Client: The target is the SOS-response transcriptional repressor: MTESIVARNTKRIIDEKCYNKGAIGRKAGYDIKKFSNMLHGRKIITDIDVFNIANALEVEPNELFKE

The starting binder is a nanobody, numbered sequentially along its chain: QVQLVESGGGPVEAGGSLRLSCAASGRTSSISAMAWFRQAPGKEREFLSVLLWRVPFTSIADSVKGRFTMSRDPAKITVYLQMNGLKPEDTAVYYCAAKRSLNVDYYSNPEEYDDWGQGTQVTVSS

Folding the sequences together gives this model.
């Protein structure tokens, strides 16, 4: 099963910018459990979630779809 | 049900351009994404491009990046595929597809798409 491209890029950006995962999740509008589930493939990531996450990370949505 | 109607295909000389259109009708409010695929004789359906409807995201396959561009009409449920620098290997039936699932992963997989157009033939001569 292929890893979520959005989840992979979200984790990458958090690591690169030394962000706090919990803080990013809360800024995107999620509790820590829901955000963790999204990042680990236990919850689907929708088009609206892409927008919320990109905004929280302060990146353009395209950054979440980099190969 | 969503009905998809492609248009704009036809014969074209190598190096030429075509603009394909796909108009959606029916229960279009359920569409989360629309995509273009193509299928050459004897080959599997190849992903070309996807546009997410509710967020400003478009992806295009590496094989056609720089030559093909996907866009949408801001006023109606219609997408376009602008094809420039056409080559004989671009000869195929081009399909428009739509999906209802909000999951943004796997958009290059034809099985994610619920509704398909009839296809429009593009034939590129040398």

Consultant: Every structure and binding change here is a computed prediction, not an observation.

Client: How would predicted binding shift if the binder took on L52I, V55I and Y106H?

Consultant: It would probably strengthen, so this variant becomes the running best. In CDR2, I55 keeps target D47 and trades F51 for V50, while I52 leaves target F65 and only grazes D47. In CDR3, H106 rests against target T2 instead of hydrogen-bonding to its backbone. The larger I55 may fill its space better, but the three swaps share the credit.

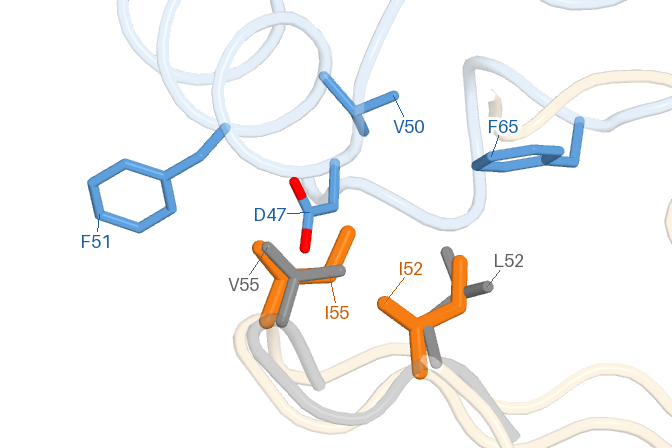
V55I and L52I beside target D47, V50, F51 and F65, with old side chains gray, new ones orange and target residues blue. Dashes in these pictures mark polar contacts in a single prediction; the text goes by what most predictions agree on, which may be fewer bonds.

Client: Evaluate the effect of F57Y, D105E and Y107W on predicted affinity.

Consultant: No discernible effect, so the running best stands. Both enlarged rings keep their partners: target N62 and F65 for Y57 in CDR2, and F65 for W107 in CDR3. Nearby, E105 gives up hydrogen bonds to target S4 and I5 and lies against T2. The pose shifts, adding CDR2 contacts but breaking backbone bonds from binder L102 and V104, changes that may cancel.

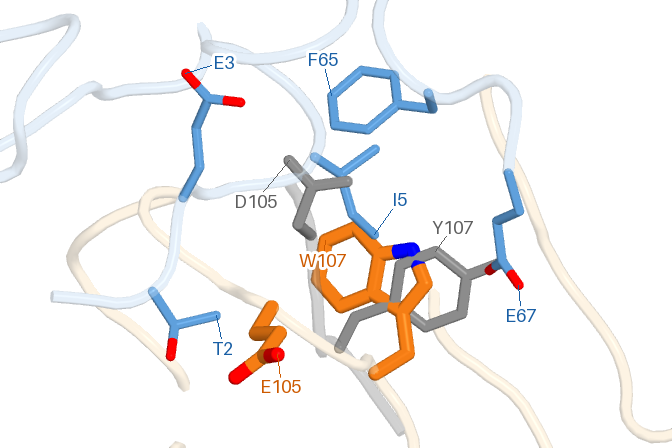
D105E and Y107W near target T2, E3, I5, F65 and E67, with the old binder overlaid on the new pose.

Client: True or false: L102K would cost the binder some predicted binding.

Consultant: True, binding is predicted to fall, and we keep leucine. This CDR3 position still touches target T46 and bonds backbone to backbone with D47, but binder R54 no longer nestles against D47. A second positive charge may compete with that arginine.

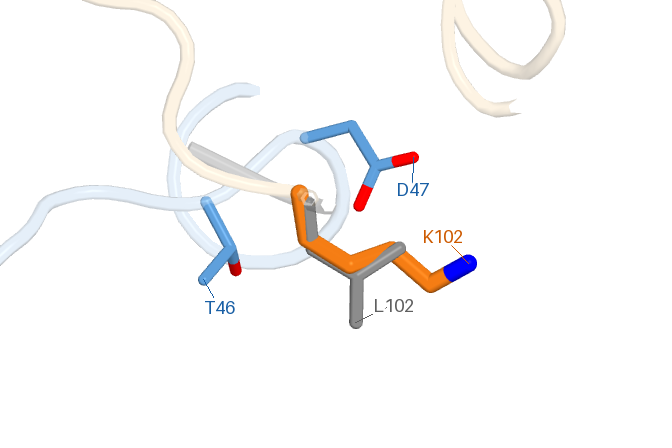
L102K beside target T46 and D47.

Client: Does the variant with I55S, V104I and D105S lose predicted affinity?

Consultant: Yes, the predicted loss is large, and it is dropped. No reliable pose emerges, so only the old contacts can guide us. Binder V104, in CDR3, lies against target I45, T46, D47, V50 and F65. Serine would remove nonpolar bulk at 55 and shorten the hydrogen-bonding side chain at 105, but no single swap can be blamed.

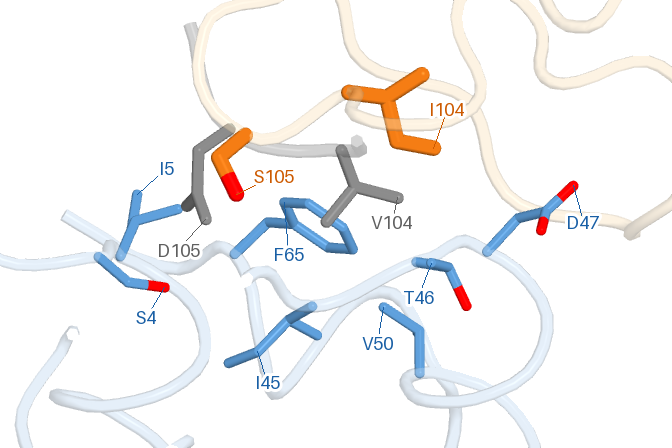
V104I and D105S near target S4, I5, I45, T46, D47, V50 and F65, with the variant overlaid on the earlier pose.

Client: Quick sanity check on R54M, I55V and F57I: gain, loss, or wash?

Consultant: A large predicted loss, with no dependable pose, so nothing carries forward. Methionine cannot make the salt bridge between binder R54 and target D47. Valine shrinks the side chain facing target V50, and isoleucine removes the ring against N62 and F65. Any of these CDR2 changes could contribute.

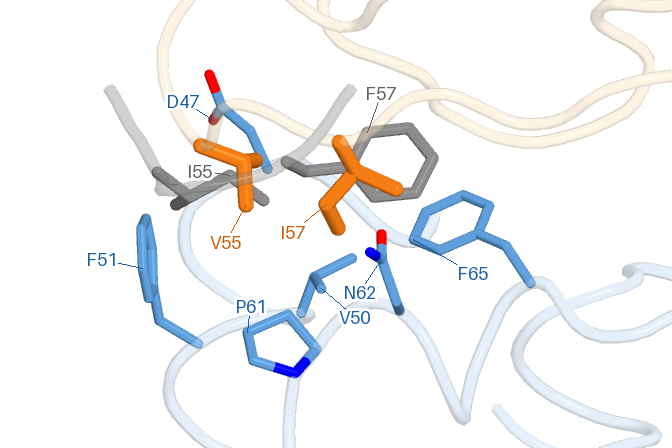
F57I and I55V near target D47, V50, F51, P61, N62 and F65.

Client: Do V104I, D105Y and Y107F make this a better binder in the predictions?

Consultant: No, a far worse one, and we set it aside. The variant cannot be placed with confidence. Tyrosine replaces the small carboxylate near target S4 and I5 with a bulky ring, while position 107, beside target F65, loses its hydroxyl. V104I again comes with other swaps, leaving its own effect unknown.

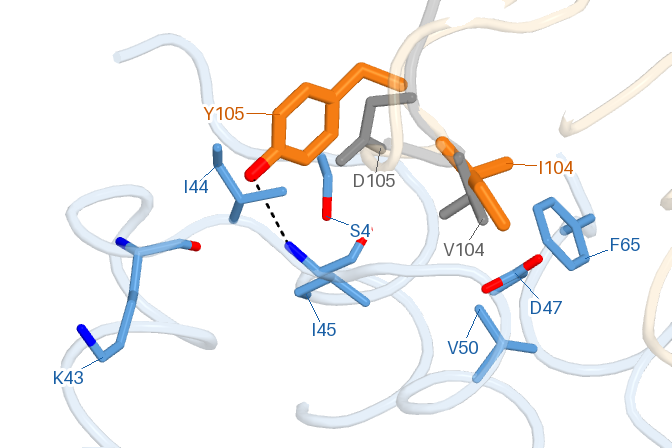
V104I and D105Y near target S4, K43, I44, I45, D47, V50 and F65.

Client: How would predicted binding shift with I55V, N103D and H106Y?

Consultant: It would likely weaken sharply, leaving the running best unchanged. Two swaps restore starting residues, while N103D puts a charge where CDR3 meets nonpolar target I44. That could be costly, as could trimming binder I55, but without a trustworthy pose the cause stays open.

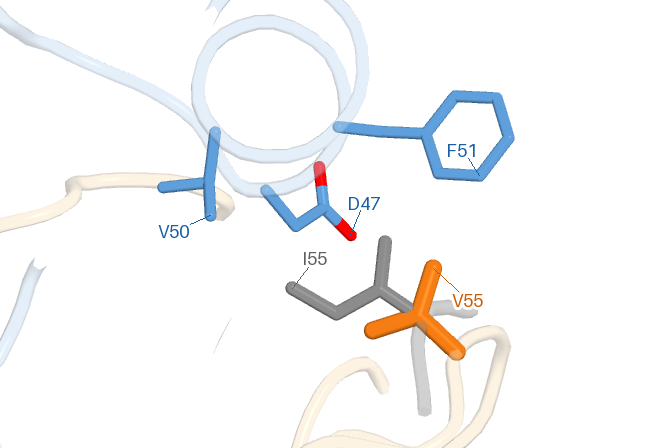
I55V near target D47, V50 and F51, with the variant overlaid on the earlier pose.

Client: Evaluate the effect of P56Q on predicted affinity.

Consultant: No discernible effect, and proline stays. This CDR2 residue only brushes target P61 and N62, and glutamine finds no lasting partner, so there seems little to lose here in this design.

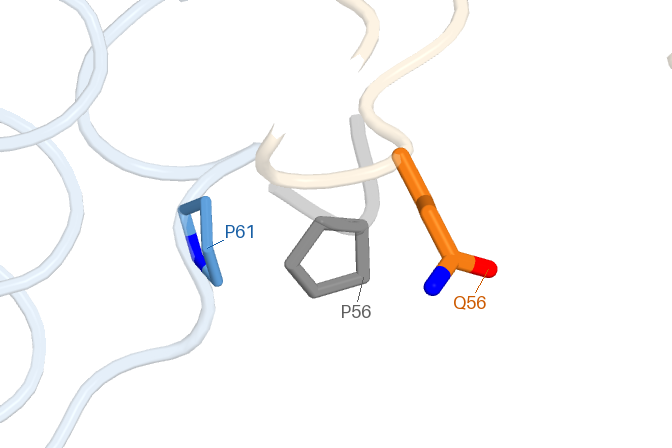
P56Q near target P61.

Client: True or false: V104I alone would cost the binder some predicted binding.

Consultant: False; the predicted gain is large, and this is the new running best. Isoleucine keeps target D47, V50 and F65, though it loses I45, backbone bond included, and T46. Meanwhile binder I55, P56 and F57 gain contacts with target I48, F51 and P61, respectively. One extra carbon may seat the whole interface better. The earlier losses involving V104I therefore probably arose from the accompanying swaps or the combinations.

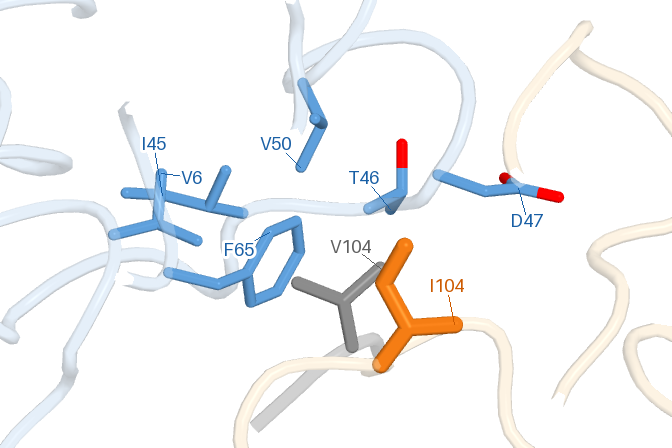
V104I among target V6, I45, T46, D47, V50 and F65.

Client: Does the F57L variant lose predicted affinity?

Consultant: Yes, it is predicted to lose a great deal, so phenylalanine stays. Its ring covers target P61, N62 and F65, whereas leucine yields no reliable pose. A broad aromatic face seems important, which fits the earlier variants: the one with tyrosine held level and the one with isoleucine fell.

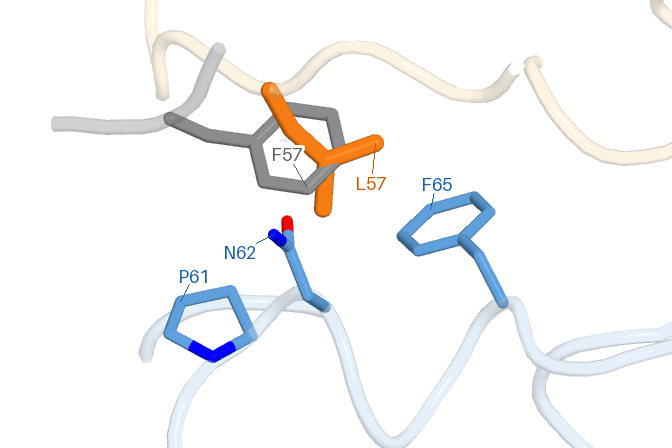
F57L beside target P61, N62 and F65.

Client: Quick sanity check on I52N, D105W and Y107V: gain, loss, or wash?

Consultant: Loss, a large one by prediction, and the variant is discarded without a settled pose. In the running best, binder D105 hydrogen-bonds to target S4 and the backbone of I5 and V6, an arrangement tryptophan is unlikely to reproduce. Valine also removes a ring from target F65. Binder I52 only skims D47, but its swap cannot be cleared.

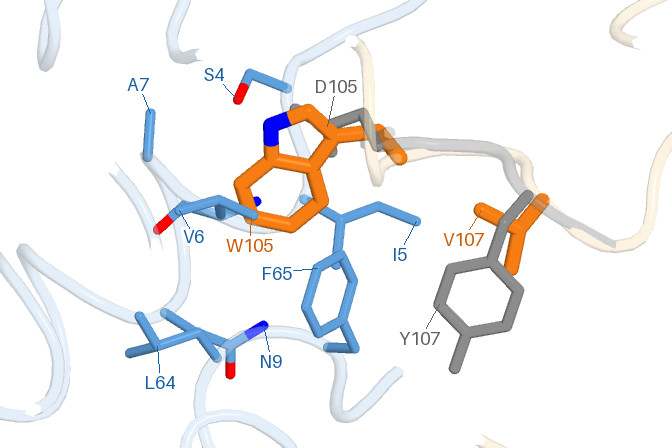
D105W and Y107V near target S4, I5, V6, A7, N9, L64 and F65, with the variant overlaid on the earlier pose.

Client: Do I52L, S59D and D105P make this a better binder in the predictions?

Consultant: No, a much worse one, again with no credible pose, so the running best holds. The CDR2 residues I52 and S59 have only glancing contact with target D47 and N62. Proline at 105 is the likelier suspect, since it removes the hydrogen-bonding side chain and constrains the loop, but it is not isolated.

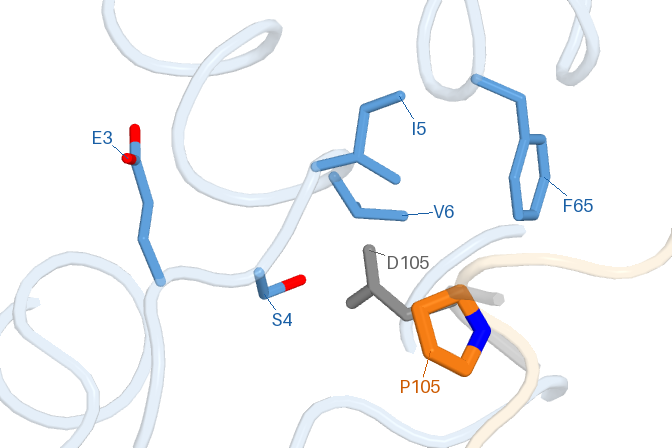
D105P near target E3, S4, I5, V6 and F65.

Client: How would predicted binding shift with I55V alone?

Consultant: It would likely weaken greatly, so isoleucine stays. Binder I55 now touches target D47, I48, V50 and F51, and valine leaves the pose uncertain. The missing carbon may matter for filling that patch. The starting design does find a pose with valine, though, so the size of the penalty probably depends on its neighbors.

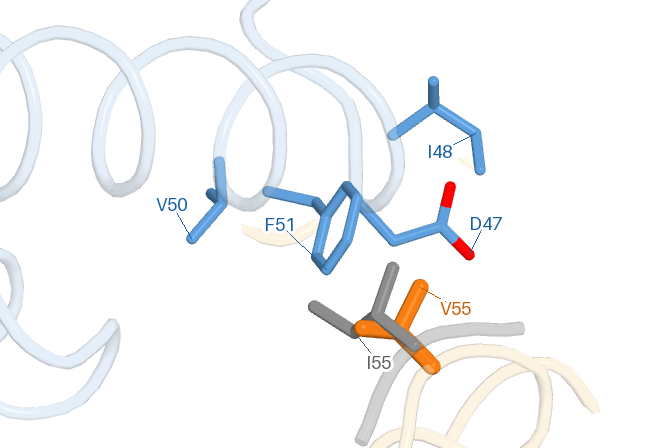
I55V beside target D47, I48, V50 and F51.

Client: Evaluate the effect of A33F, K99I and H106Y on predicted affinity.

Consultant: Predicted affinity increases, making this the running best. In CDR1, F33 reaches target F65, where alanine had no steady contact. The pose shifts, and binder I52 and I55 also meet F65, although CDR2 lets go of target I48 and P61. Y106 lies against target R8 and E67, replacing histidine's contacts with T2, E3 and I5. Position 99, in CDR3, has no stable partner before or after. Enclosing F65 in nonpolar side chains may help, but no swap earns the credit alone.

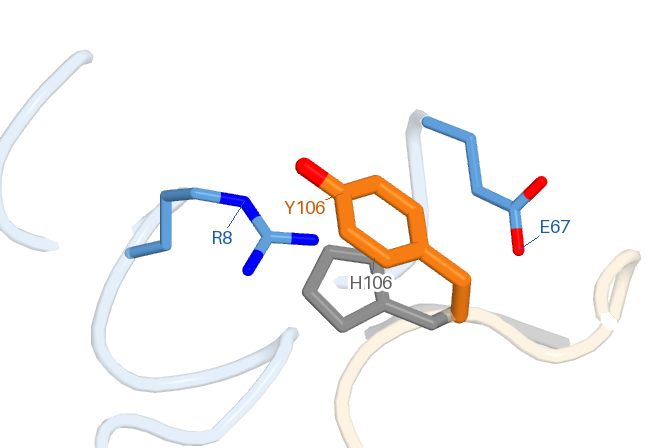
H106Y near target R8 and E67, with the old binder overlaid on the new pose.

Client: True or false: L102F, Y107R and S108N would cost the binder some predicted binding.

Consultant: True, the predicted loss is large, and none is kept. F102 adds target I45 and V50 to leucine's contacts, but binder I55 loses D47 and P56 loses F51, suggesting the ring displaces CDR2. R107 forms a salt bridge with target E67 yet abandons I5 and F65. Next to it, N108 drops serine's hydrogen bonds to E67 and touches target T2 instead.

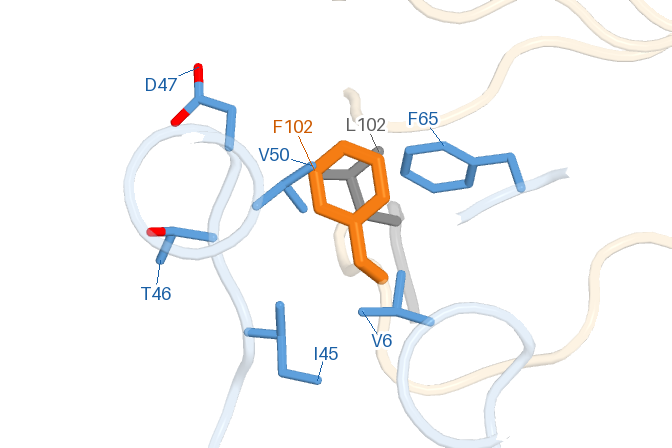
L102F among target V6, I45, T46, D47, V50 and F65.

Client: Does the variant with L102F, N103S and E112D lose predicted affinity?

Consultant: Yes, a large loss is predicted, so it too is dropped. F102 spreads over the same patch, and the same CDR2 contacts disappear. S103 loses asparagine's hydrogen bond to the target I45 backbone and makes only faint contact. Position 112, later in CDR3, has no steady partner either way. The repeated pattern points toward F102, without isolating it.

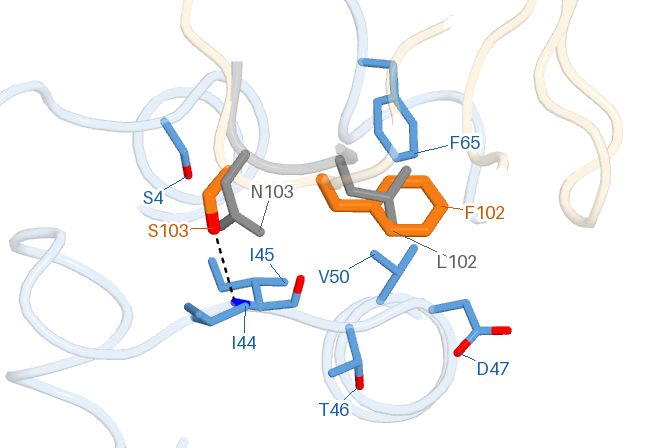
L102F and N103S near target S4, I44, I45, T46, D47, V50 and F65.

Client: Quick sanity check on N103S, D105Y and Y107F: gain, loss, or wash?

Consultant: A predicted loss, so the running best stays. S103 keeps the bond to target I45 but loses the close fit against I44 and I45. Y105 reaches target T2, E3 and S4, yet forfeits the salt bridge aspartate makes with R8 in this pose. F107 lacks a hydroxyl, and both the bond to the target F65 backbone and the contact with that residue vanish. The new contacts apparently do not repay these losses.

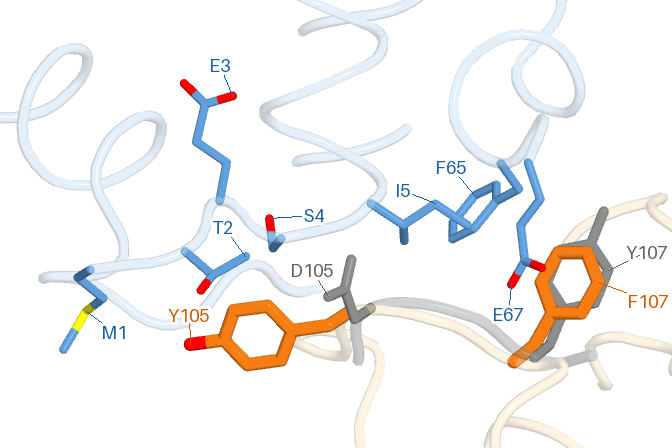
D105Y and Y107F near target M1, T2, E3, S4, I5, F65 and E67.

Client: Which design comes out best overall?

Consultant: The one carrying A33F, L52I, V55I, K99I and V104I, with Y106 restored. It is predicted to bind far better than the start, and its modelled interface is moderately confident.

Its sequence is: QVQLVESGGGPVEAGGSLRLSCAASGRTSSISFMAWFRQAPGKEREFLSVLIWRIPFTSIADSVKGRFTMSRDPAKITVYLQMNGLKPEDTAVYYCAAIRSLNIDYYSNPEEYDDWGQGTQVTVSS

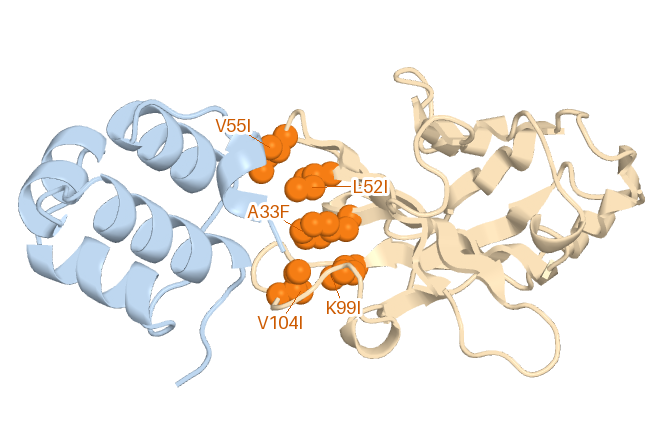
The whole final complex, with the target pale blue, the binder pale orange and side chains that differ from the start as orange spheres.

Client: What does this target want from a binder?

Consultant: The predictions favor nonpolar cover for its helical residues V50, F51 and F65. Binder F33, I52, I55, F57, L102 and Y107 all gather around F65. Single swaps give the firmest support: isoleucine over valine at 55 and 104, an aromatic ring over leucine at 57, and leucine over lysine at 102. The final pose does not fully explain I104, whose remaining contact is a backbone bond to target I5.

Around that core, the predictions favor matched polar partners, though this evidence comes from combined swaps. Binder R54 pairs with target D47, and binder D105 with target R8. Binder N103 bonds to the backbone of target I45, while Y107 and S108 hold target E67.

They disfavor shrinking 55, removing the ring at 57 or 107, and putting lysine or, probably, phenylalanine at 102. Variants that remove the charge at 54 or 105 also fare worse. Extra contacts at one position seem a poor trade when they cost its neighbors their fit.